A glutamate on one helix, flanked by isoleucine and leucine side chains, marked the site that an antibody Fv faced on the putative damage-inducible protein DinB from Aquimarina. All structures and binding changes described here came from computer prediction, and none was measured.

Target, possibly a single domain: MNIKDSIKKYDEVFEGEPWFGISMLKSLEHIPILFWDKKPNKVSHSISELVYHLIDWRGFVIEKLKGNKAFDIELNSEKDWRKDVSIQNEKEKKKILEELIETQNIICELLLAKPNSWLNEQVAGRQYRNEYMISGVIQHDIYHLGQINMVYSQLK

Starting Fv: VH: QVQLVQSGAEVRKPGASVTVSCKTSGYKFTQGNIVWVRQAPGQGLEWMGVITSEDNETYFAQKFKGRVTLTRDTSTSTVFMELSSLRSDDTAIYYCARGVVSSSTVTSPGILAFWGQGTLVTVSS VL: DIVMTQSPLSLPVTPGEAASISCRSSQSSLNEDDDDNLDWYLQKPGQSPQLLIYLDEIRFTGVPHRFSGSGSGTEFTLKISRVEAEDVGVYYCMQSLEGPTFGQGTKVEIK

Computed backbone of the complex, before any changes:
Amino acid sequence: MNIKDSIKKYDEVFEGEPWFGISMLKSLEHIPILFWDKKPNKVSHSISELVYHLIDWRGFVIEKLKGNKAFDIELNSEKDWRKDVSIQNEKEKKKILEELIETQNIICELLLAKPNSWLNEQVAGRQYRNEYMISGVIQHDIYHLGQINMVYSQLK
Amino acid sequence: QVQLVQSGAEVRKPGASVTVSCKTSGYKFTQGNIVWVRQAPGQGLEWMGVITSEDNETYFAQKFKGRVTLTRDTSTSTVFMELSSLRSDDTAIYYCARGVVSSSTVTSPGILAFWGQGTLVTVSS
Amino acid sequence: DIVMTQSPLSLPVTPGEAASISCRSSQSSLNEDDDDNLDWYLQKPGQSPQLLIYLDEIRFTGVPHRFSGSGSGTEFTLKISRVEAEDVGVYYCMQSLEGPTFGQGTKVEIK
Repeated sequence: MNIKDSIKKYDEVFEGEPWFGISMLKSLEHIPILFWDKKPNKVSHSISELVYHLIDWRGFVIEKLKGNKAFDIELNSEKDWRKDVSIQNEKEKKKILEELIETQNIICELLLAKPNSWLNEQVAGRQYRNEYMISGVIQHDIYHLGQINMVYSQLK
Repeated sequence: QVQLVQSGAEVRKPGASVTVSCKTSGYKFTQGNIVWVRQAPGQGLEWMGVITSEDNETYFAQKFKGRVTLTRDTSTSTVFMELSSLRSDDTAIYYCARGVVSSSTVTSPGILAFWGQGTLVTVSS
Repeated sequence: DIVMTQSPLSLPVTPGEAASISCRSSQSSLNEDDDDNLDWYLQKPGQSPQLLIYLDEIRFTGVPHRFSGSGSGTEFTLKISRVEAEDVGVYYCMQSLEGPTFGQGTKVEIK
């Protein structure tokens, strides 16, 4: 999968018409705000927590696209899962969705600047290839989109 | 939200010079390749040149070589376009534009995702 | 330098109809990776240009799915599957391989 295909697939999942159904952005736009902070049980994440988690891991990808060797997100830390998140109204929902869209734009433009050979290079400060990371961030969106839709189904 | 804010309209006589500024705001980082495009009244878009985020290299359409100077003030996130030896056919709206992020390397200007509001420069006697 | 030639230069449409705009380059727009550096812009009346499509076929974020791009090498097409009133304006193709050059523009207007 080359750079152009990576951008196309990422856009398809984010706001396009993916084979599996409804895109990330369309799903989030349709879920009423009153469900965003609720948890279906003690061990589940809320939709708000999942959205912040997506933004933060997209931030990791952005820093690695910029060549930031030292940047890391420690698993199970507050950088991985923010504490005390809340999105209480439609204005805040719109603002966080704009932030998520901003990460999409940044990732796609940073990818646009890369030659296809960059995908075979190692991620700055890691021992896996950039192709693995880029495939991974797309998979991460799909994985958490499934969780977001399940959380909503359980709460509505 | 990324914004490019340009300086206001200018009126000049033939033979004079004009400077248009373009300030980037609303970005986490303030540097990027800035492309200049103009549009004469009732006409299409015409690329003029670019100043790069790395090294402030400049590249110009042949038509404008020798008349256009591009400079950057990194402390204010502002690029300046100076067009000299003005002629009446330089009357146009002048736009600055850039991509979503700054590039660390040069060559292609990239996509022009964000545009300034345009600056009308009128050259008349 | 690369010359971009658009057709038609004027395209009156009825809302709900499809529209098709062609762009031809004097030289191939393919880069080292065989990707087309061709973009499409819309300039609505009284506004600055806005990016619609890049790399020939990739929609910029927020651009409606009724817009699609296709083509390769020297021949490119922008399609609007169902034209809406807000789609009026001048459409420009642009190659970005060697200093951007724009097509002449295609004015889309409601008839």

Numbering is sequential along each chain. Binder residues are marked VH or VL, and all others are the target's. Each mutant was made from the template, the best design up to that point, and compared with it.

At the start, VH Val100 and Val101 in CDR-H3 lay against that glutamate, Glu109, and hydrogen-bonded to it through their backbone. VL CDR-L2 covered Lys4, Ile7, Lys8 and Asn105, while CDR-L1 reached Asn116.

## Mutant 1

The predicted effect of VL Asp33→Gly, Leu55→Tyr and Phe60→Leu on binding was strongly negative. These positions had touched Asn116, Lys4 and Leu112, and Asn105, respectively. The mutant could not be placed reliably, so its contacts were unknown. A tyrosine may have been too bulky beside Lys4, to which VL Leu55 had made a backbone hydrogen bond.

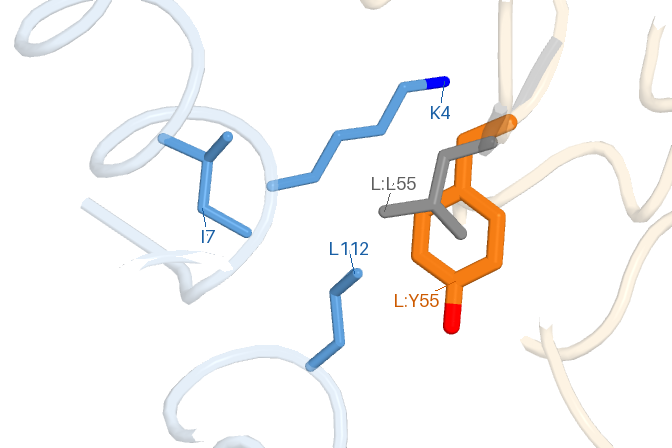
VL Leu55→Tyr beside Lys4, Ile7 and Leu112, with the old side chain gray, the new one orange and target residues blue. These views use one predicted model apiece and draw its polar contacts as dashes; the text goes by what most predictions agree on, which may be fewer bonds.

## Mutant 2

With VH Gly99→Leu and VL Asp33→Glu, Asp35→Gly and Phe60→His introduced, predicted affinity fell sharply. VH Gly99 had only grazed Glu109, and the VL residues had rested on Asn116, Lys4 and Asn105. No dependable binding mode emerged, and the loss could not be traced to one substitution.

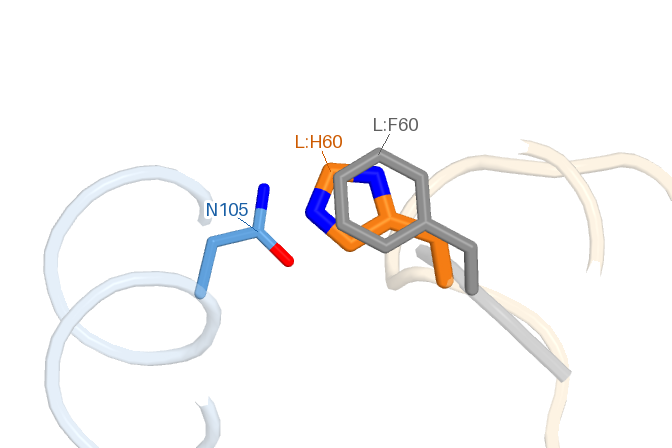
VL Phe60→His near Asn105.

## Mutant 3

For VH Val101→Leu with VL Asp35→Glu and Phe60→Pro, the computed verdict was a large loss. VH Val101 had nestled against Ile106, Glu109 and Leu110. Leucine might have crowded that patch, or proline might have distorted CDR-L2 near Asn105, but the model was too uncertain to tell.

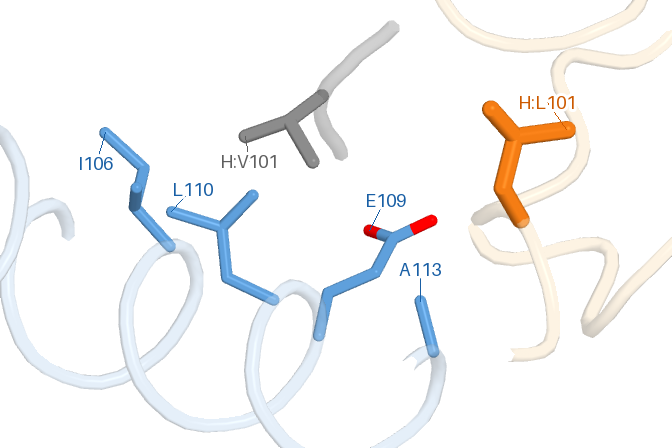
VH Val101→Leu superposed on the earlier pose, with Ile106, Glu109, Leu110 and Ala113.

## Mutant 4

With VH Val100→Leu and VL Tyr54→Trp and Leu55→Ala installed, the Fv was predicted to be a far inferior binder. VH Val100 had lain on Asn105, Ile106 and Glu109, and the VL pair had together covered Lys4, Ile7 and Leu112. Its placement became unclear, perhaps because three close-fitting side chains changed size at once.

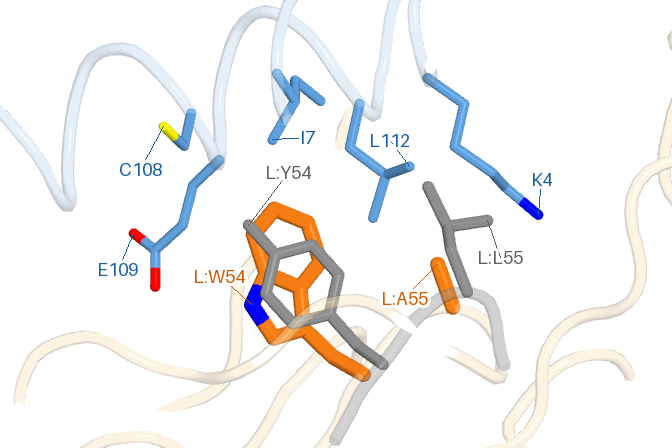
VL Tyr54→Trp and Leu55→Ala near Lys4, Ile7 and Leu112.

## Mutant 5

The modelled effect of VH Phe29→Trp and Gly99→Ser with VL Tyr54→Asp and Glu57→Asp was strongly negative, and no trustworthy complex formed. The VH positions had only brushed Lys66 and Glu109. Aspartate probably made a poor substitute for VL Tyr54 against hydrophobic Ile7 and Leu112, and at VL 57 it shortened the side chain that had formed salt bridges with Lys4 and Lys8.

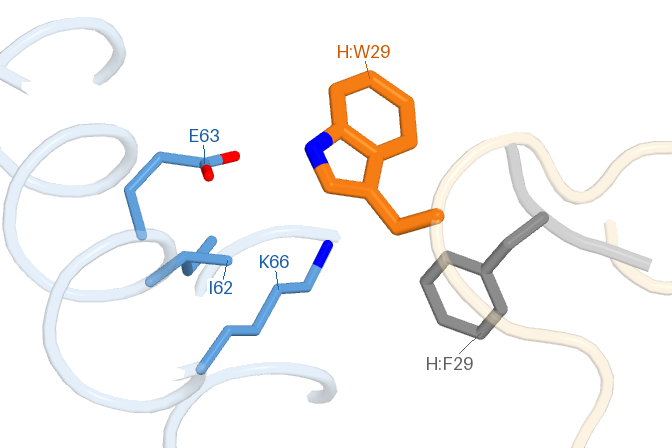
VH Phe29→Trp superposed on the earlier pose, with Ile62, Glu63 and Lys66.

## Mutant 6

With VH Gly99→Ala and Ile111→Thr and VL Asp33→Glu introduced, predicted affinity fell. VH Ile111 had leaned on Glu109, and threonine offered less nonpolar surface. The binding mode was again unresolved. All three replacements of VH Gly99 had now appeared in losing mutants, though never alone.

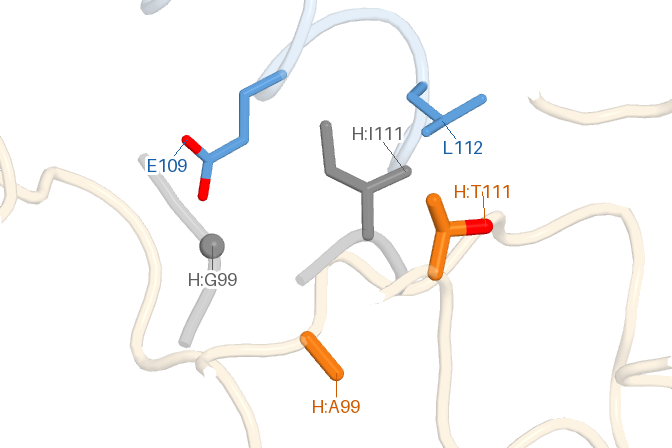
VH Ile111→Thr and Gly99→Ala near Glu109 and Leu112.

## Mutant 7

For VH Gly32→Tyr, Ser102→Val, Ser103→Asn and Ala113→Phe, the computed verdict was a gain. None of the four small residues had held a steady contact. Now VH Tyr32 hydrogen-bonded to Glu109, VH Phe113 lay across Glu109 and Leu112, VH Asn103 met Pro115, and VH Val102 grazed Leu112. VH Val100 also reached Leu112. The larger side chains probably filled unused space along the helix, although their shares could not be separated. This mutant became the template.

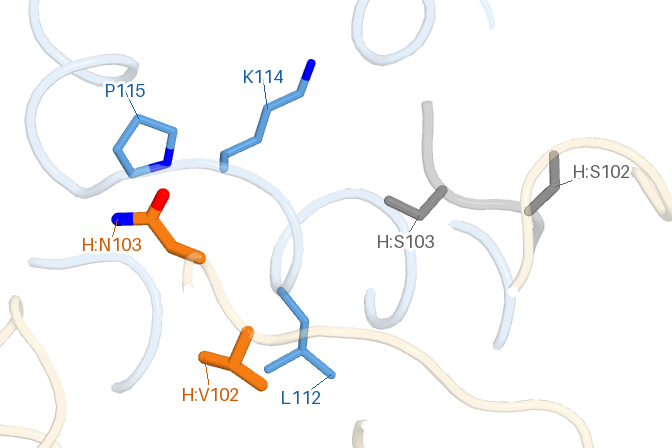
VH Ser103→Asn and Ser102→Val, with the earlier binder superposed, near Leu112, Lys114 and Pro115.

## Mutant 8

With VH Tyr32→Lys, Asn103→Lys and Phe114→Gln and VL Glu57→Lys installed, the Fv was expected to be an inferior binder. VH Lys103 added a backbone hydrogen bond with Leu112 and touched Ala113 through Pro115. However, VH 32 lost its bond to Glu109, and VL 57 lost both salt bridges. Placing a positive charge beside Lys4 and Lys8 was a likely cost.

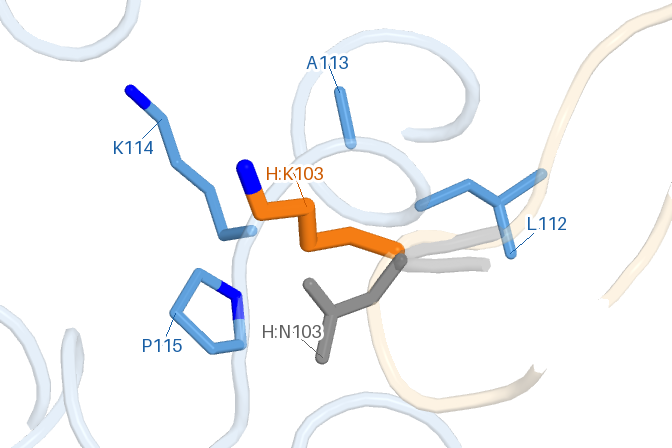
VH Asn103→Lys beside Leu112, Ala113, Lys114 and Pro115.

## Mutant 9

The predicted effect of VH Asn103→His with VL Asp33→Val and Phe60→Ile was strongly negative. VH 103 left Pro115 and VL 33 left Asn116, while VL 60 remained marginal. The Fv shifted, bringing VL Thr61 onto Phe14, Glu15 and Ile101 but breaking contacts with Lys4 and Ile106. The loop around Pro115 and Asn116 may have helped hold the original orientation.

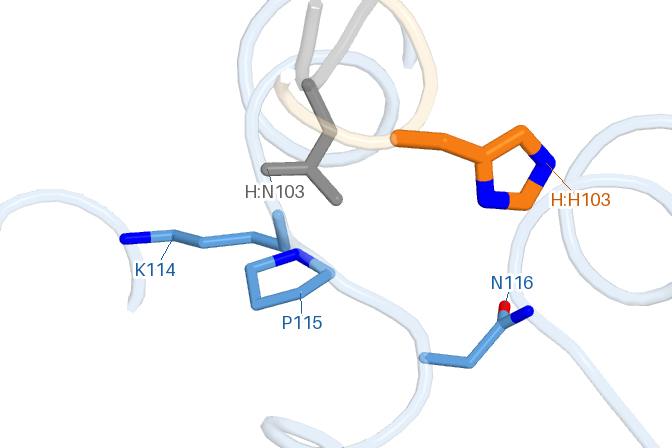
VH Asn103→His near Lys114, Pro115 and Asn116.

## Mutant 10

With VH Val100→Ala and Asn103→Met and VL Tyr54→Arg and Thr61→Gln introduced, modelled affinity dropped steeply, and the Fv found no reliable position. VH Val100 and VL Tyr54 had both covered Leu112, which a small alanine and a charged arginine were unlikely to do as well. The Pro115 contact of VH Asn103 and the hydrogen bond from VL Thr61 to Asn105 were also at stake.

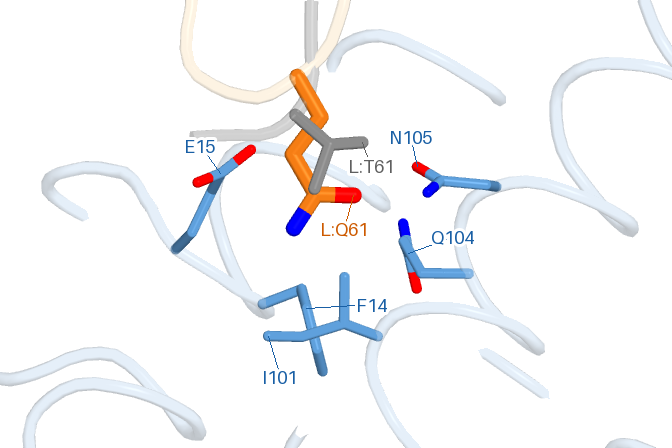
VL Thr61→Gln near Glu15, Ile101, Gln104 and Asn105.

## Mutant 11

For VH Val101→Pro and Phe114→His with VL Thr61→Val, the computed verdict was a loss. VH Pro101 settled on Ala113 and VH His114 hydrogen-bonded to Glu109, where both positions had been marginal. VL Val61 touched Ile101, Gln104 and Asn105 but had no hydroxyl to bond with Asn105. That missing bond, with VH Tyr27 leaving Ile106 and VH Asn103 leaving Pro115, may have outweighed the additions.

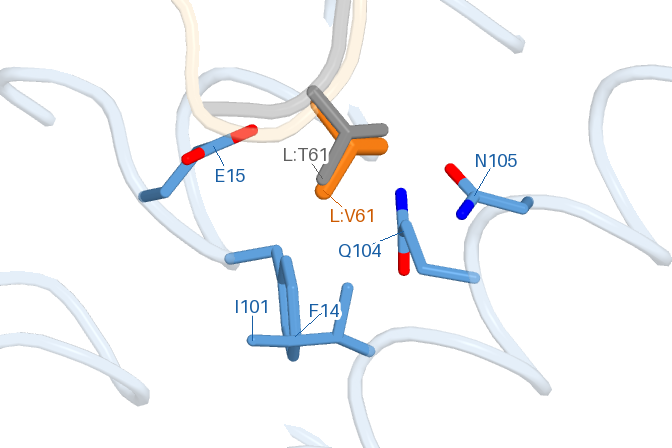
VL Thr61→Val near Glu15, Ile101, Gln104 and Asn105.

## Mutant 12

With VH Tyr27→Phe, Arg98→Gln and Ile111→Val installed, the Fv was predicted to be a much poorer binder. In the template, VH Arg98 had formed a salt bridge with Glu109, which neutral glutamine scarcely reached. VH Phe27 lost the contact with Ile106, whereas VH Val111 stayed on Leu112. The first two substitutions therefore seemed the likelier causes.

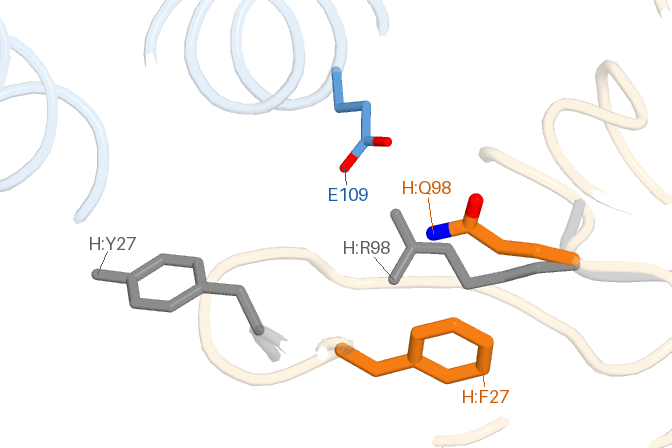
VH Tyr27→Phe and Arg98→Gln, with the earlier binder superposed, near Glu109.

## Mutant 13

The predicted effect of VL Asp33→Glu, Asp35→Asn and Pro100→Ile was strongly positive. Aspartate at VL 33 had simply rested on Asn116, but the longer glutamate hydrogen-bonded to both its side chain and backbone. VL Asn35 stayed on Lys4, and VL Ile100 made no steady contact. Elsewhere, VH Tyr27 gained a hydrogen bond to Glu109, and the VH Gln1 backbone gained one to Glu102.

The extra reach plausibly helped, but VL Glu33 had also appeared in mutants 2 and 6, so it did not guarantee a gain. This mutant became the template.

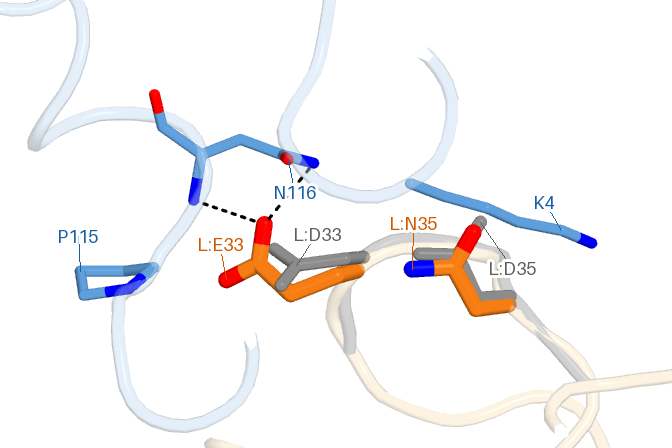
VL Asp33→Glu and Asp35→Asn near Lys4, Pro115 and Asn116.

## Mutant 14

With VH Ser104→Ala and Ile111→Thr and VL Glu57→Ser introduced, computed affinity fell. VL Ser57 hydrogen-bonded to Lys4 and Lys8, probably a weaker arrangement than the salt bridges it replaced. VH Thr111 kept only slight contact with Leu112, and VH 104 remained off the target. VH Val102 moved onto Ala113 and Pro115, but VH Asn103 lost Pro115 and the backbone bond to Leu112 that it had made in the template.

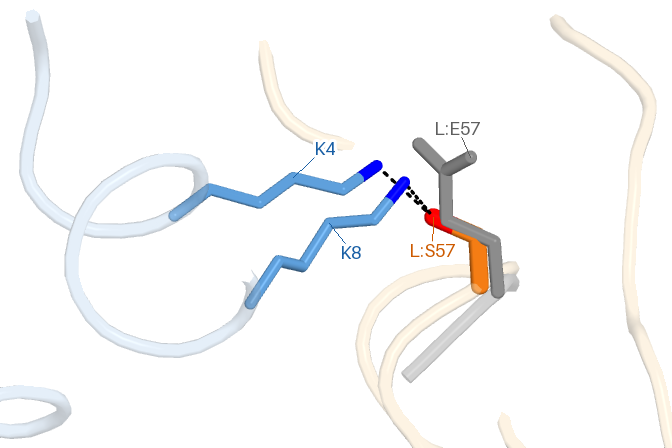
VL Glu57→Ser beside Lys4 and Lys8.

## Mutant 15

For VH Phe114→Ser with VL Glu33→Ser and Ile58→Val, the modelled verdict was a large loss. VL Ser33 made neither hydrogen bond to Asn116, and VL Val58 kept Lys4 and Lys8 but lost Ile7, both consistent with shorter reach. VH 114 gave up its faint contacts with Asn105 and Glu109, and VH Tyr27 came away from Glu102 and Glu109.

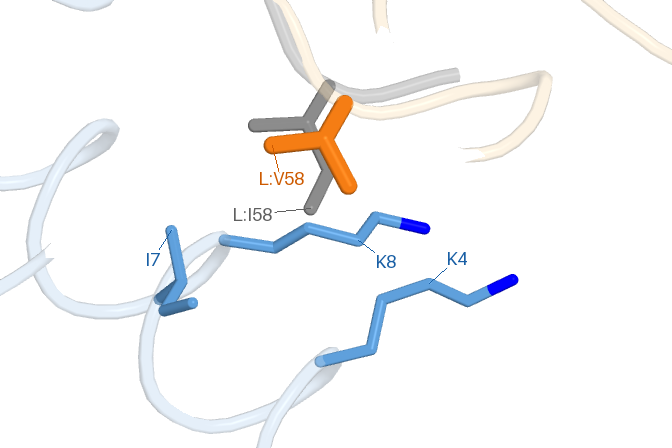
VL Ile58→Val near Lys4, Ile7 and Lys8.

## Mutant 16

With VH Lys28→Thr, Thr52→Asp and Asn103→Thr and VL Glu57→Ser installed, the Fv was expected to be a far inferior binder. VL Ser57 again traded salt bridges for hydrogen bonds, and VH Thr103 lost Leu112, Lys114 and Pro115. Despite some new packing on Leu112 and Asn105, VH Gln1 left Glu102 and VH Tyr27 left Glu102 and Ile106. VH 28 and 52 had no steady contacts before or after, so their part was unexplained.

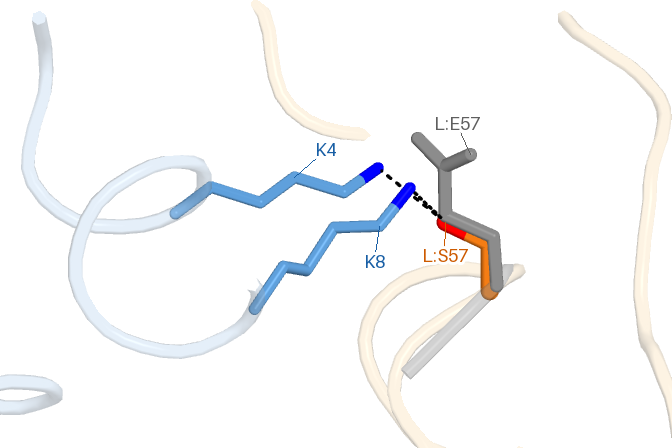
VL Glu57→Ser near Lys4 and Lys8.

## Mutant 17

The predicted effect of VH Tyr27→Phe, Arg98→His and Phe113→Ser was negative. All three had engaged Glu109. VH Phe27, lacking the hydroxyl, lost that hydrogen bond and its packing on Glu102, Ile106 and Glu109. VH His98 formed no salt bridge, and VH Ser113 no longer covered Leu112. As in mutant 12, VH 27 and 98 changed together, so neither could be blamed alone.

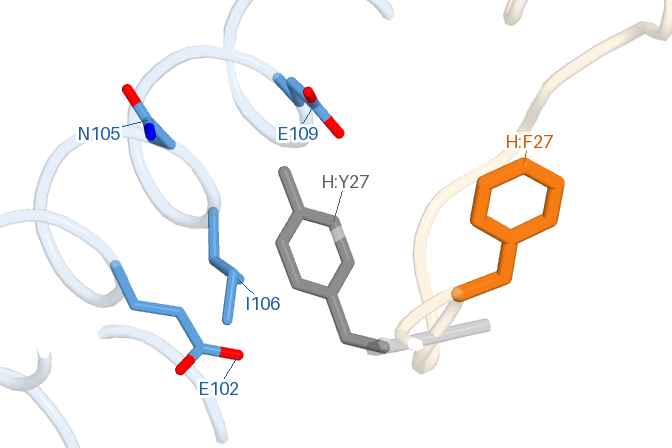
VH Tyr27→Phe near Glu102, Asn105, Ile106 and Glu109.

## Final design and site preferences

Mutant 13 was the best overall, with a confidently modelled interface and far better predicted binding than the starting Fv. It carried VH Gly32→Tyr, Ser102→Val, Ser103→Asn and Ala113→Phe, plus VL Asp33→Glu, Asp35→Asn and Pro100→Ile.

Final Fv: VH: QVQLVQSGAEVRKPGASVTVSCKTSGYKFTQYNIVWVRQAPGQGLEWMGVITSEDNETYFAQKFKGRVTLTRDTSTSTVFMELSSLRSDDTAIYYCARGVVVNSTVTSPGILFFWGQGTLVTVSS VL: DIVMTQSPLSLPVTPGEAASISCRSSQSSLNEEDNDNLDWYLQKPGQSPQLLIYLDEIRFTGVPHRFSGSGSGTEFTLKISRVEAEDVGVYYCMQSLEGITFGQGTKVEIK

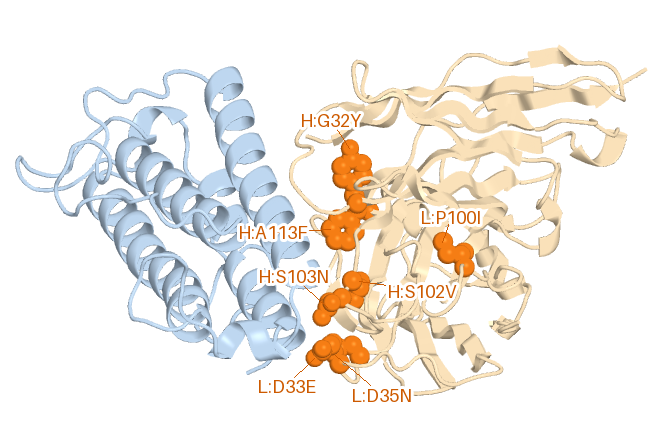
The final complex, with the target pale blue, the binder pale orange and side chains that differ from the start as orange spheres.

Every mutant combined several substitutions, so preferences at single positions remained inferences. The predictions favored surrounding Glu109 with a positive charge, VH Arg98, and hydroxyl donors, VH Tyr27 and Thr30. The earlier bond from VH Tyr32 was not among the final contacts. Leu112 suited a hydrophobic cover of VH Val100, Ile111 and Phe113 and VL Tyr54, while VH Phe29 lay on Ile62, Lys66 and Ile106.

Around Lys4, Ile7 and Lys8, the models favored an acidic VL Glu57 between the aliphatic VL Leu55 and Ile58. At the edges they favored polar residues of suitable length: VL Glu33 for Asn116, VL Thr61 for Asn105, and VH Asn103 beside Pro115.

The predictions argued against removing or reversing the charges at VH 98 and VL 57, putting small or charged residues against Leu112, and shortening VL 33 or 58. Mutants that replaced VH Gly99, VH Phe114 or VL Phe60 also always fared worse, though the light contacts of these residues did not explain why.